How does a small helical protein hold on to a surface crowded with charge? Our target, a histidine phosphatase family protein from an Actinomycetota bacterium, presents a run of acidic side chains, with an arginine among them and a small hydrophobic patch alongside. Every structure here is predicted, and every verdict on binding is inferred from those models, with nothing measured.

The target sequence: MPELLLARHAKSDWPVGLDDHERPLLQRGRRDAHALGVWLSAKAGTIDRVVVSTSTRTRETWEIASSHVETELICEFTDDIYEADWRELLAVARVSGEAQRTLLIGHNPGLEDLATRLSVNSLPAMQEKFPTSAVARLSFSGEWPQLAEGSAELLEFVVPRG

Our starting minibinder, 84 residues long: STKEMLAELERLVDEFAALVKSPEVLSPKNQARMAQLMSRIAALQAILKVNGSPEQIARVDELRDIYHFYRRIAEILKYLDKNQ

Modelled complex:
């Protein structure tokens, strides 16, 4: 069964004079990105497709997290998931081809909305919000173009912290 | 074809923008049409990013920026109406 991993970037800074797209991670965010990388390496399983928003905070999250993963992963950086709503995120996921596990690293509210809309169930850990560095793991039957609202099971929701 | 898909994307973004500019933007009818447009726009963007030529992809990026601008306006208008 294919799996979709939805990850929110780690905690970012608000420095004066920078556009939102260029906001960097905070020091705490960098520690959490390391913890996310450890989780990906130990728990995620093989990831076949990685799609990352082009913003600085998502790039830095991936850069740090991927340093913990032994396998070279081909990463697609795209503006399509920067400020994307859940429909745009779903469309990106649906073009995953033959991937068995796709990771998207993006932003709220789109990630939270998508995780909620895809899932037939809920988990206690996700009742509040989709905090920075969080990962939702979803599984569904069928092929990627059939991924739709209410078609997935939310298997796991984790918030790695460093 | 990607040429036909891009032409459709152009038309749908134009229609979305027109609905956002309409005095009736918050009506249930227009909100329902906007939701339909948002779903089709998202699908065309993703397909064209995989299958389009570099020139077509550059145009998709421009249309995405226009679409996001109007989507943001629509979100603000809904927020203001809900909270006032």
């Amino acid at each position: 069964m294919p799996e979709l991993l939805l990850a929110r970037h780690a905690k970012s800074d608000w420095p004066v004079g920078l556009d939102d797209h260029e906001r960097p991670l905070l020091q705490r965010g960098r520690r959490d990105a390391h913890a996310l990388g450890v989780w990906l390496s130990a728990k995620a399983g093989t990831i076949d497709r990685v799609v990352v928003s082009t913003s600085t905070r998502t790039r830095e999250t991936w850069e740090i997290a991927s340093s913990h993963v032994e396998t070279e992963l081909i990463c697609e950086f795209t503006d399509d998931i920067y400020e994307a709503d859940w429909r745009e995120l779903l469309a990106v996921a649906r073009v995953s081809g033959e991937a068995q596990r796709t990771l998207l690293i993006g932003h709220n509210p789109g990630l939270e909305d998508l995780a909620t809309r895809l899932s037939v169930n809920s988990l206690p850990a996700m009742q509040e919000k989709f905090p920075t560095s969080a990962v939702a793991r979803l599984s569904f039957s069928g092929e990627w173009p059939q991924l739709a609202e209410g078609s997935a099971e939310l298997l796991e929701f984790v918030v790695p912290r460093g | 074809s990607t040429k036909e898909m891009l032409a459709e994307l152009e038309r749908l973004v134009d229609e979305f923008a027109a609905l956002v500019k309409s005095p009736e933007v918050l009506s249930p009818k227009n909100q329902a049409r906007m939701a339909q447009l948002m779903s089709r726009i998202a699908a065309l963007q993703a397909i064209l990013k995989v299958n389009g030529s570099p020139e077509q992809i550059a145009r998709v990026d421009e249309l995405r920026d226009i679409y996001h601008f109007y989507r943001r306006i629509a979100e603000i208008l809904k927020y203001l109406d809900k909270n006032q």

The binder's second helix runs past the target's R87, A91 and V95, while its third faces the acidic stretch from D79 to E88. Every swap is in the binder, and each step is made from, and compared with, the best design so far.

## Step 1: A35D

We begin on helix 2, where A35 only grazes the target's R87. With aspartate there, the design is a far better predicted binder. D35 forms a salt bridge with R87, which probably explains the gain, and we carry it forward.

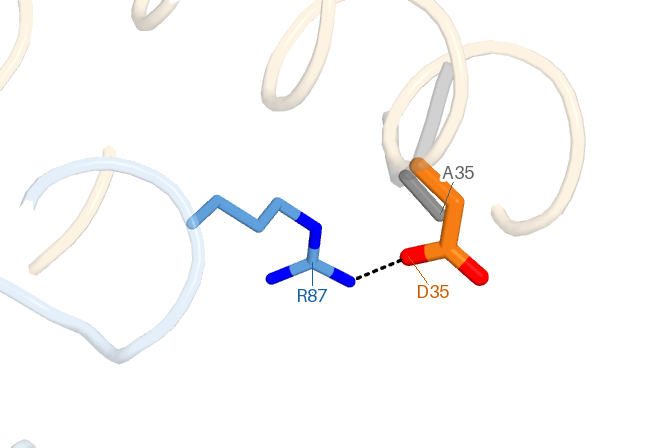
A35D beside target R87, with the old side chain gray, the new one orange and target residues blue. These views use one predicted model apiece and draw its polar contacts as dashes; only those that persist from model to model count as bonds in the text.

## Step 2: D61H and H68M

On helix 3, D61 sits near the like-charged target D80, and H68 hydrogen-bonds to target E88. Swapping both underperforms in silico. H61 hardly reaches D80, M68 rests against target E83, and binder K49 stops packing against D80. Losing the hydrogen bond may outweigh any relief from repulsion.

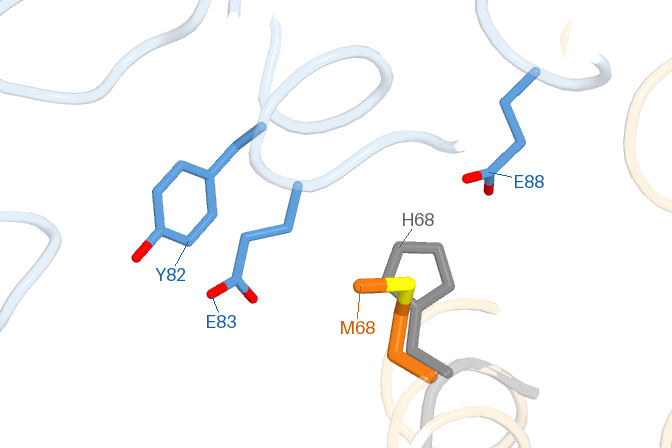
H68M with target Y82, E83 and E88.

## Step 3: M38Q and S39D

Back on helix 2, M38 lies against target R87, which S39 just brushes. This pair gives a far poorer predicted binder. Q38 keeps the packing and D39 adds a salt bridge to R87, so the contacts don't explain the loss.

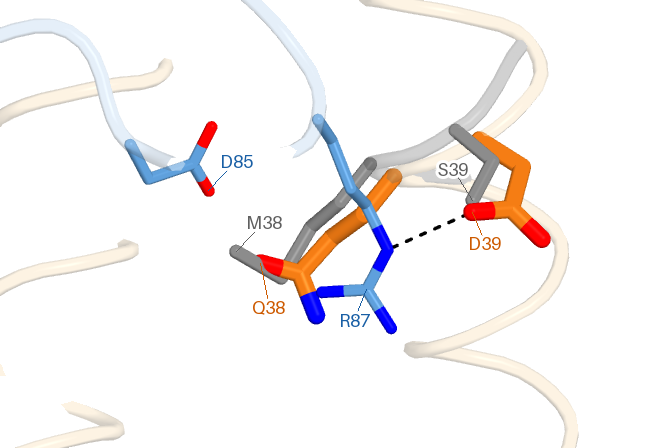
M38Q and S39D with target D85 and R87.

## Step 4: S39D

Now only S39, at the edge of target R87, changes. Again the design underperforms badly in silico, so this swap is enough to do the damage. The salt bridge still forms, but a second carboxylate one turn from the binder's D35 may crowd negative charge around the same arginine.

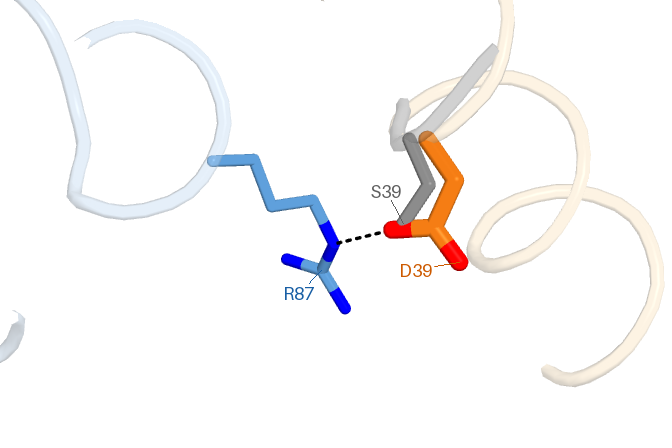
S39D with target R87.

## Step 5: Q56E and H68R

On helix 3, Q56 has no lasting target contact, while H68 leans on and hydrogen-bonds to target E88. The result strongly outperforms the best design so far in silico, and both swaps stay. R68 makes a salt bridge with E88 and hydrogen-bonds to the target backbone at D80 and Y82, while E56 finds no steady partner. Arginine's reach and multiple donors plausibly suit this oxygen-rich spot, though neither swap is tested alone.

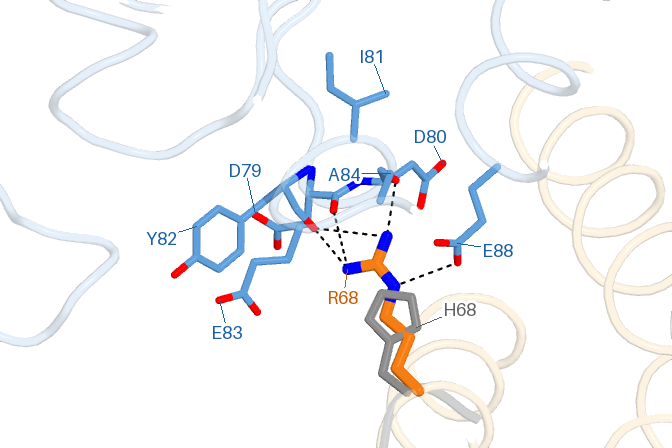
H68R with target residues D79 through A84 and E88.

## Step 6: D61Y and Y67K

D61 still neighbors target D80, and Y67, further along helix 3, lightly touches target D85 and E88. Predicted binding is far poorer after these swaps. The binder can no longer be placed reliably, so we have no new contacts to interpret.

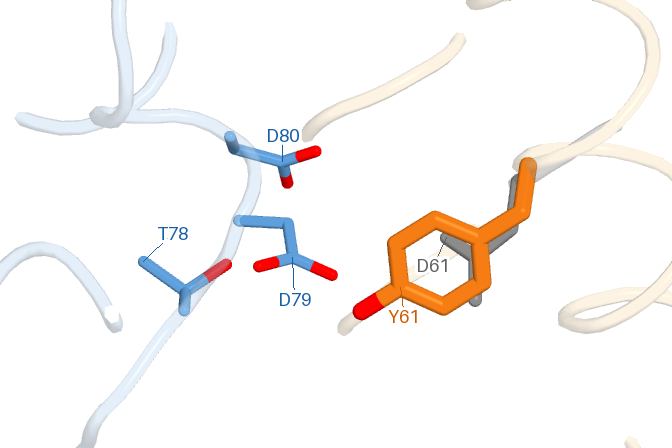
D61Y with target T78, D79 and D80.

## Step 7: Q45K and V50L

On helix 2, Q45 skims target E88 and V50 nestles against target V95. Together the swaps underperform in silico. K45 gains a salt bridge to E88, but L50 keeps little contact with V95. Weaker hydrophobic packing could be responsible, as could another cation where binder R68 and R71 already engage E88.

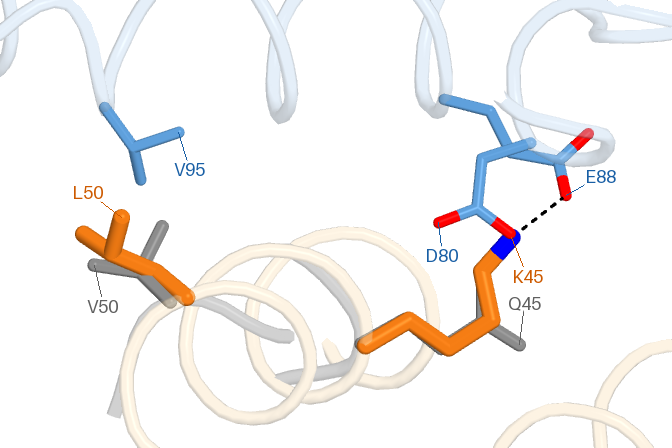
Q45K and V50L with target D80, E88 and V95.

## Step 8: A46P and R71A

A46, on helix 2, sits against target A91 and V95; R71, on helix 3, forms salt bridges with target D85 and E88. We get a much poorer predicted binder. A71 loses both bridges, and although P46 adds contact with target V92, binder V50 leaves V95. Lost charge pairing and proline's strain on a helix are both plausible causes.

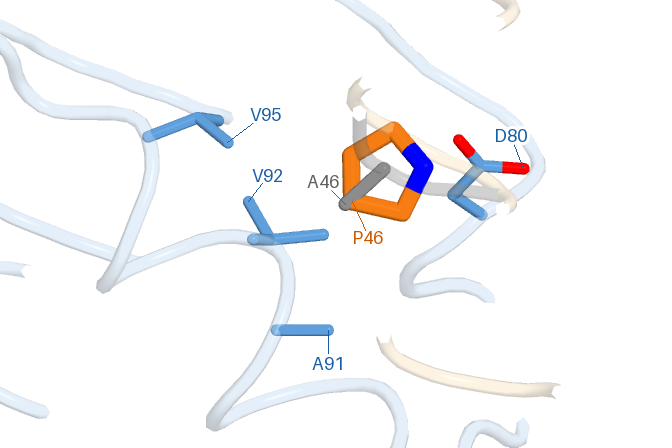
A46P with target D80, A91, V92 and V95.

## Step 9: D35E

Here the acid paired with target R87 grows by one carbon. The design performs about the same in silico. E35 preserves the salt bridge, suggesting that charge matters more than length. We keep D35.

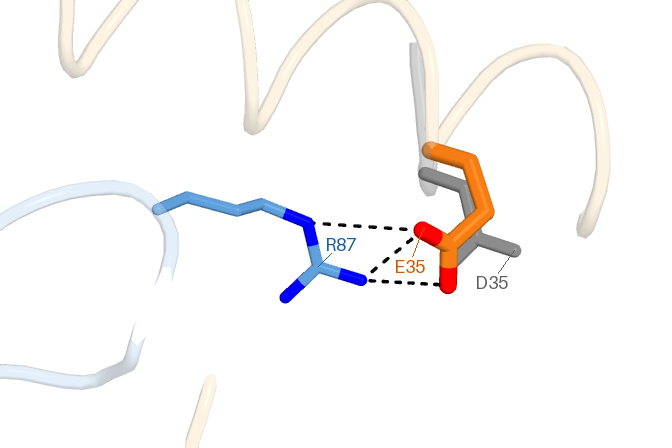
D35E with target R87.

## Step 10: A42F and R71Q

A42, on helix 2, is tucked against target R87 and E88, while R71 pairs with target D85 and E88. This variant underperforms by a wide margin in silico. F42 keeps alanine's partners, but Q71 holds no steady contact. Elsewhere, binder Q45 picks up target D80 and E88, and binder R64 slips off target D79. The lost salt bridges are a likely cause, though phenylalanine's bulk may contribute.

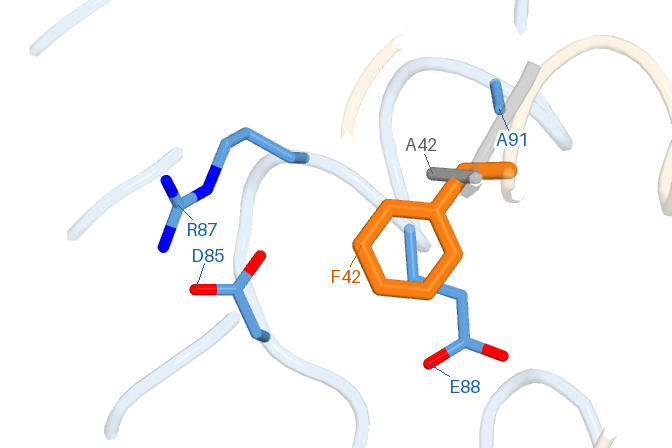
A42F with target D85, R87, E88 and A91.

## Step 11: S39Y

We return to S39, with its faint touch on target R87, and put in an aromatic ring. Predicted binding is essentially unchanged. Y39 lies against target W86 and R87 and hydrogen-bonds to target E149, so there seems to be room, but the added contacts bring no clear benefit. Serine stays.

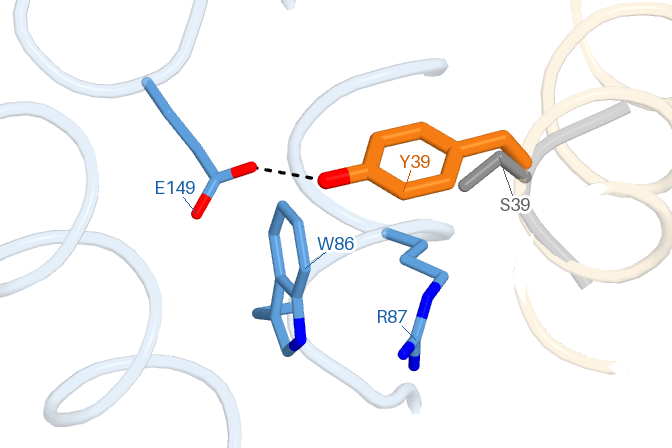
S39Y with target W86, R87 and E149.

## Step 12: Y67R

Y67 sits at the fringe of target D85 and E88. Arginine here makes a far poorer predicted binder. R67 forms a salt bridge with E88, while binder R71 loses its own. Binder A42 also comes off target R87, though Q45 gains a hydrogen bond to target D80. The newcomer appears to compete with an established partner.

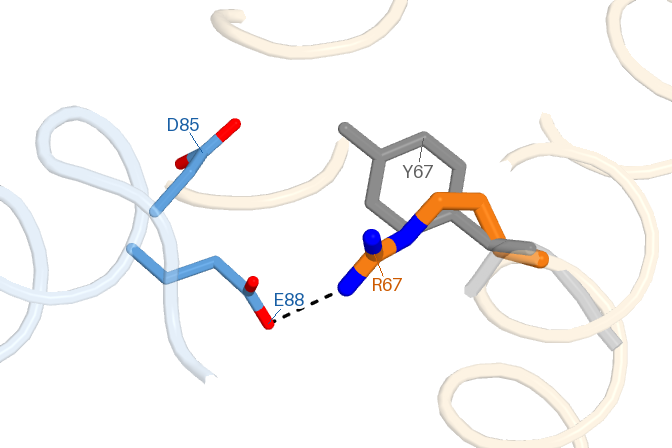
Y67R with target D85 and E88.

## Step 13: A43M

On helix 2, A43 scarcely meets target A91. Methionine comes out about level in silico. It packs against target A91 and R94, perhaps too peripherally to matter, and we retain alanine.

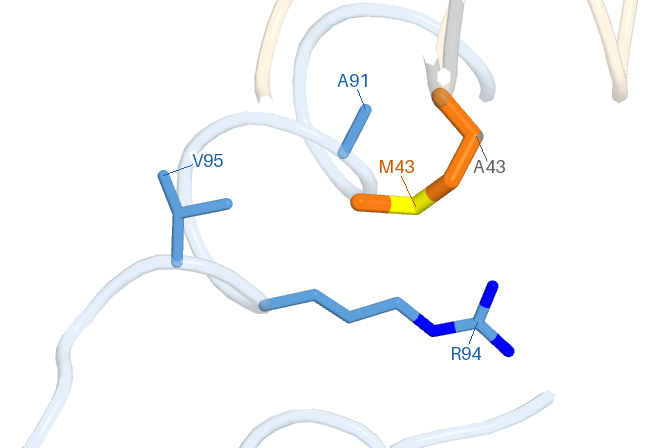
A43M with target A91, R94 and V95.

## Step 14: A43M and R64Q

The same swap near target A91 now comes with one at R64, a helix 3 residue that rests on target D79 and forms a salt bridge with D80. In silico, the combination underperforms heavily. Q64 offers D80 only a hydrogen bond, and M43 barely reaches A91. Since A43M alone is neutral, losing the arginine is the likely cause.

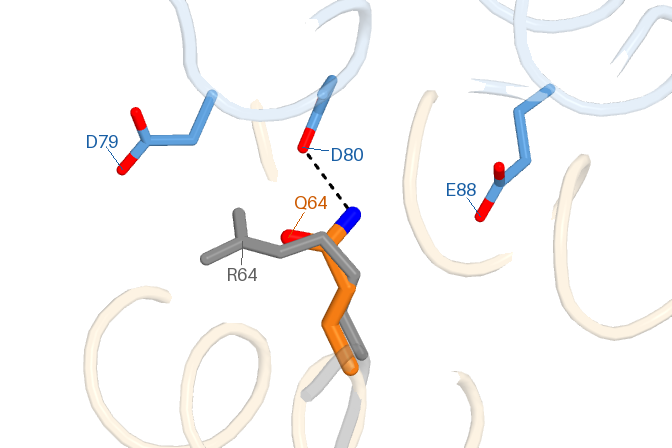
R64Q with target D79, D80 and E88.

## Step 15: I47Q

I47, on helix 2, makes glancing contact with target V95. The polar replacement is a comparable predicted binder. Q47 touches V95 just as lightly, so this position probably contributes little to the interface. Isoleucine remains.

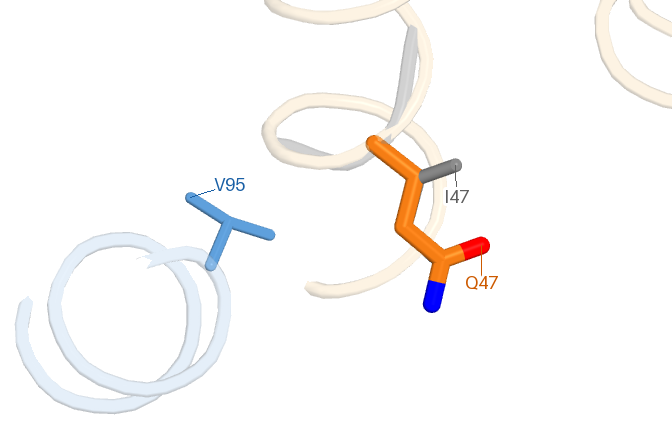
I47Q with target V95.

## Step 16: R71H

This time R71, the salt-bridge partner of target D85 and E88, changes alone. The design is a poorer predicted binder. H71 still lies against D85 but makes neither bridge, presumably because histidine is shorter and mostly uncharged.

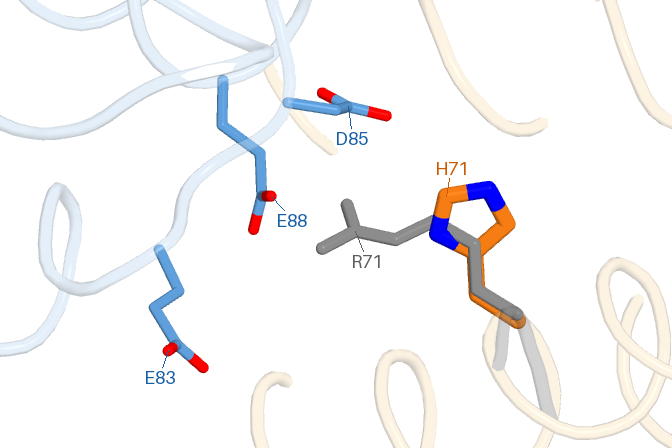
R71H with target E83, D85 and E88.

## Step 17: A46V

A46 faces the hydrophobic patch at target A91 and V95. Valine underperforms alanine in silico. It adds contact with target V92, but binder K49, V50 and R64 lose their packing against target D80, V95 and D79, respectively. The branched side chain may wedge the surfaces apart.

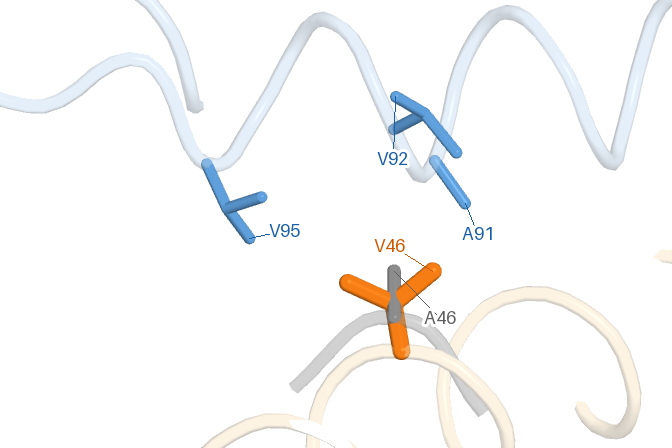
A46V with target A91, V92 and V95.

## Step 18: A43E and R68W

A43 brushes target A91, while R68 ties target E88 to the backbone of D80 and Y82. These swaps yield a poorer predicted binder. E43 remains marginal. W68 covers target D80, E83 and E88 and hydrogen-bonds to E88, but the salt bridge and backbone bonds are gone. That loss probably matters, though another acid near an acidic target may also hurt.

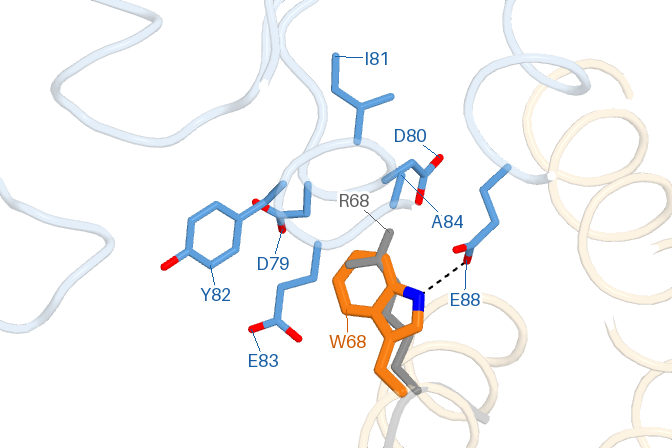
R68W with target residues D79 through A84 and E88.

## What this target wants

The best design overall carries A35D, Q56E and H68R, and is a far better predicted binder than the start, with a confidently modelled interface.

Its sequence: STKEMLAELERLVDEFAALVKSPEVLSPKNQARMDQLMSRIAALQAILKVNGSPEEIARVDELRDIYRFYRRIAEILKYLDKNQ

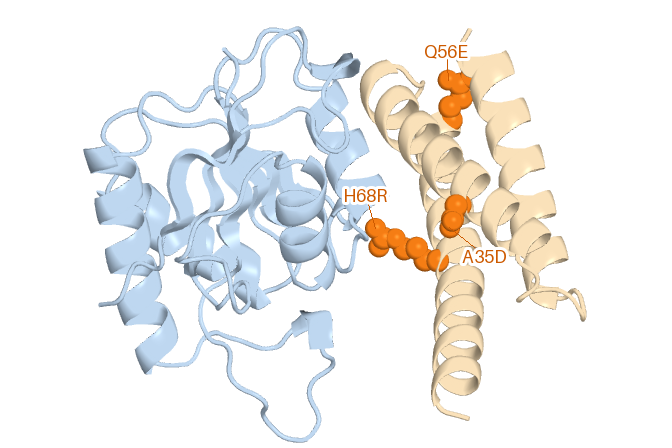
The final complex, with the target pale blue, the binder pale orange and side chains that differ from the start as orange spheres.

The predictions favor long, positive side chains along binder helix 3: R64 for target D80, R68 for target E88 and the nearby backbone, and R71 for target D85 and E88. On helix 2, they favor either acid at position 35, facing target R87, and a small alanine at 46, against target A91 and V95. Binder M38, A42, K49 and V50 complete the modelled interface, though none is tested alone.

They disfavor a second acid at binder position 39, a competing arginine at 67, extra bulk at 46, and shorter, neutral replacements for the interface arginines. Added packing at 39 or 43 makes little difference. In these models, a new contact is no guarantee of improvement, least of all when it disturbs those already in place.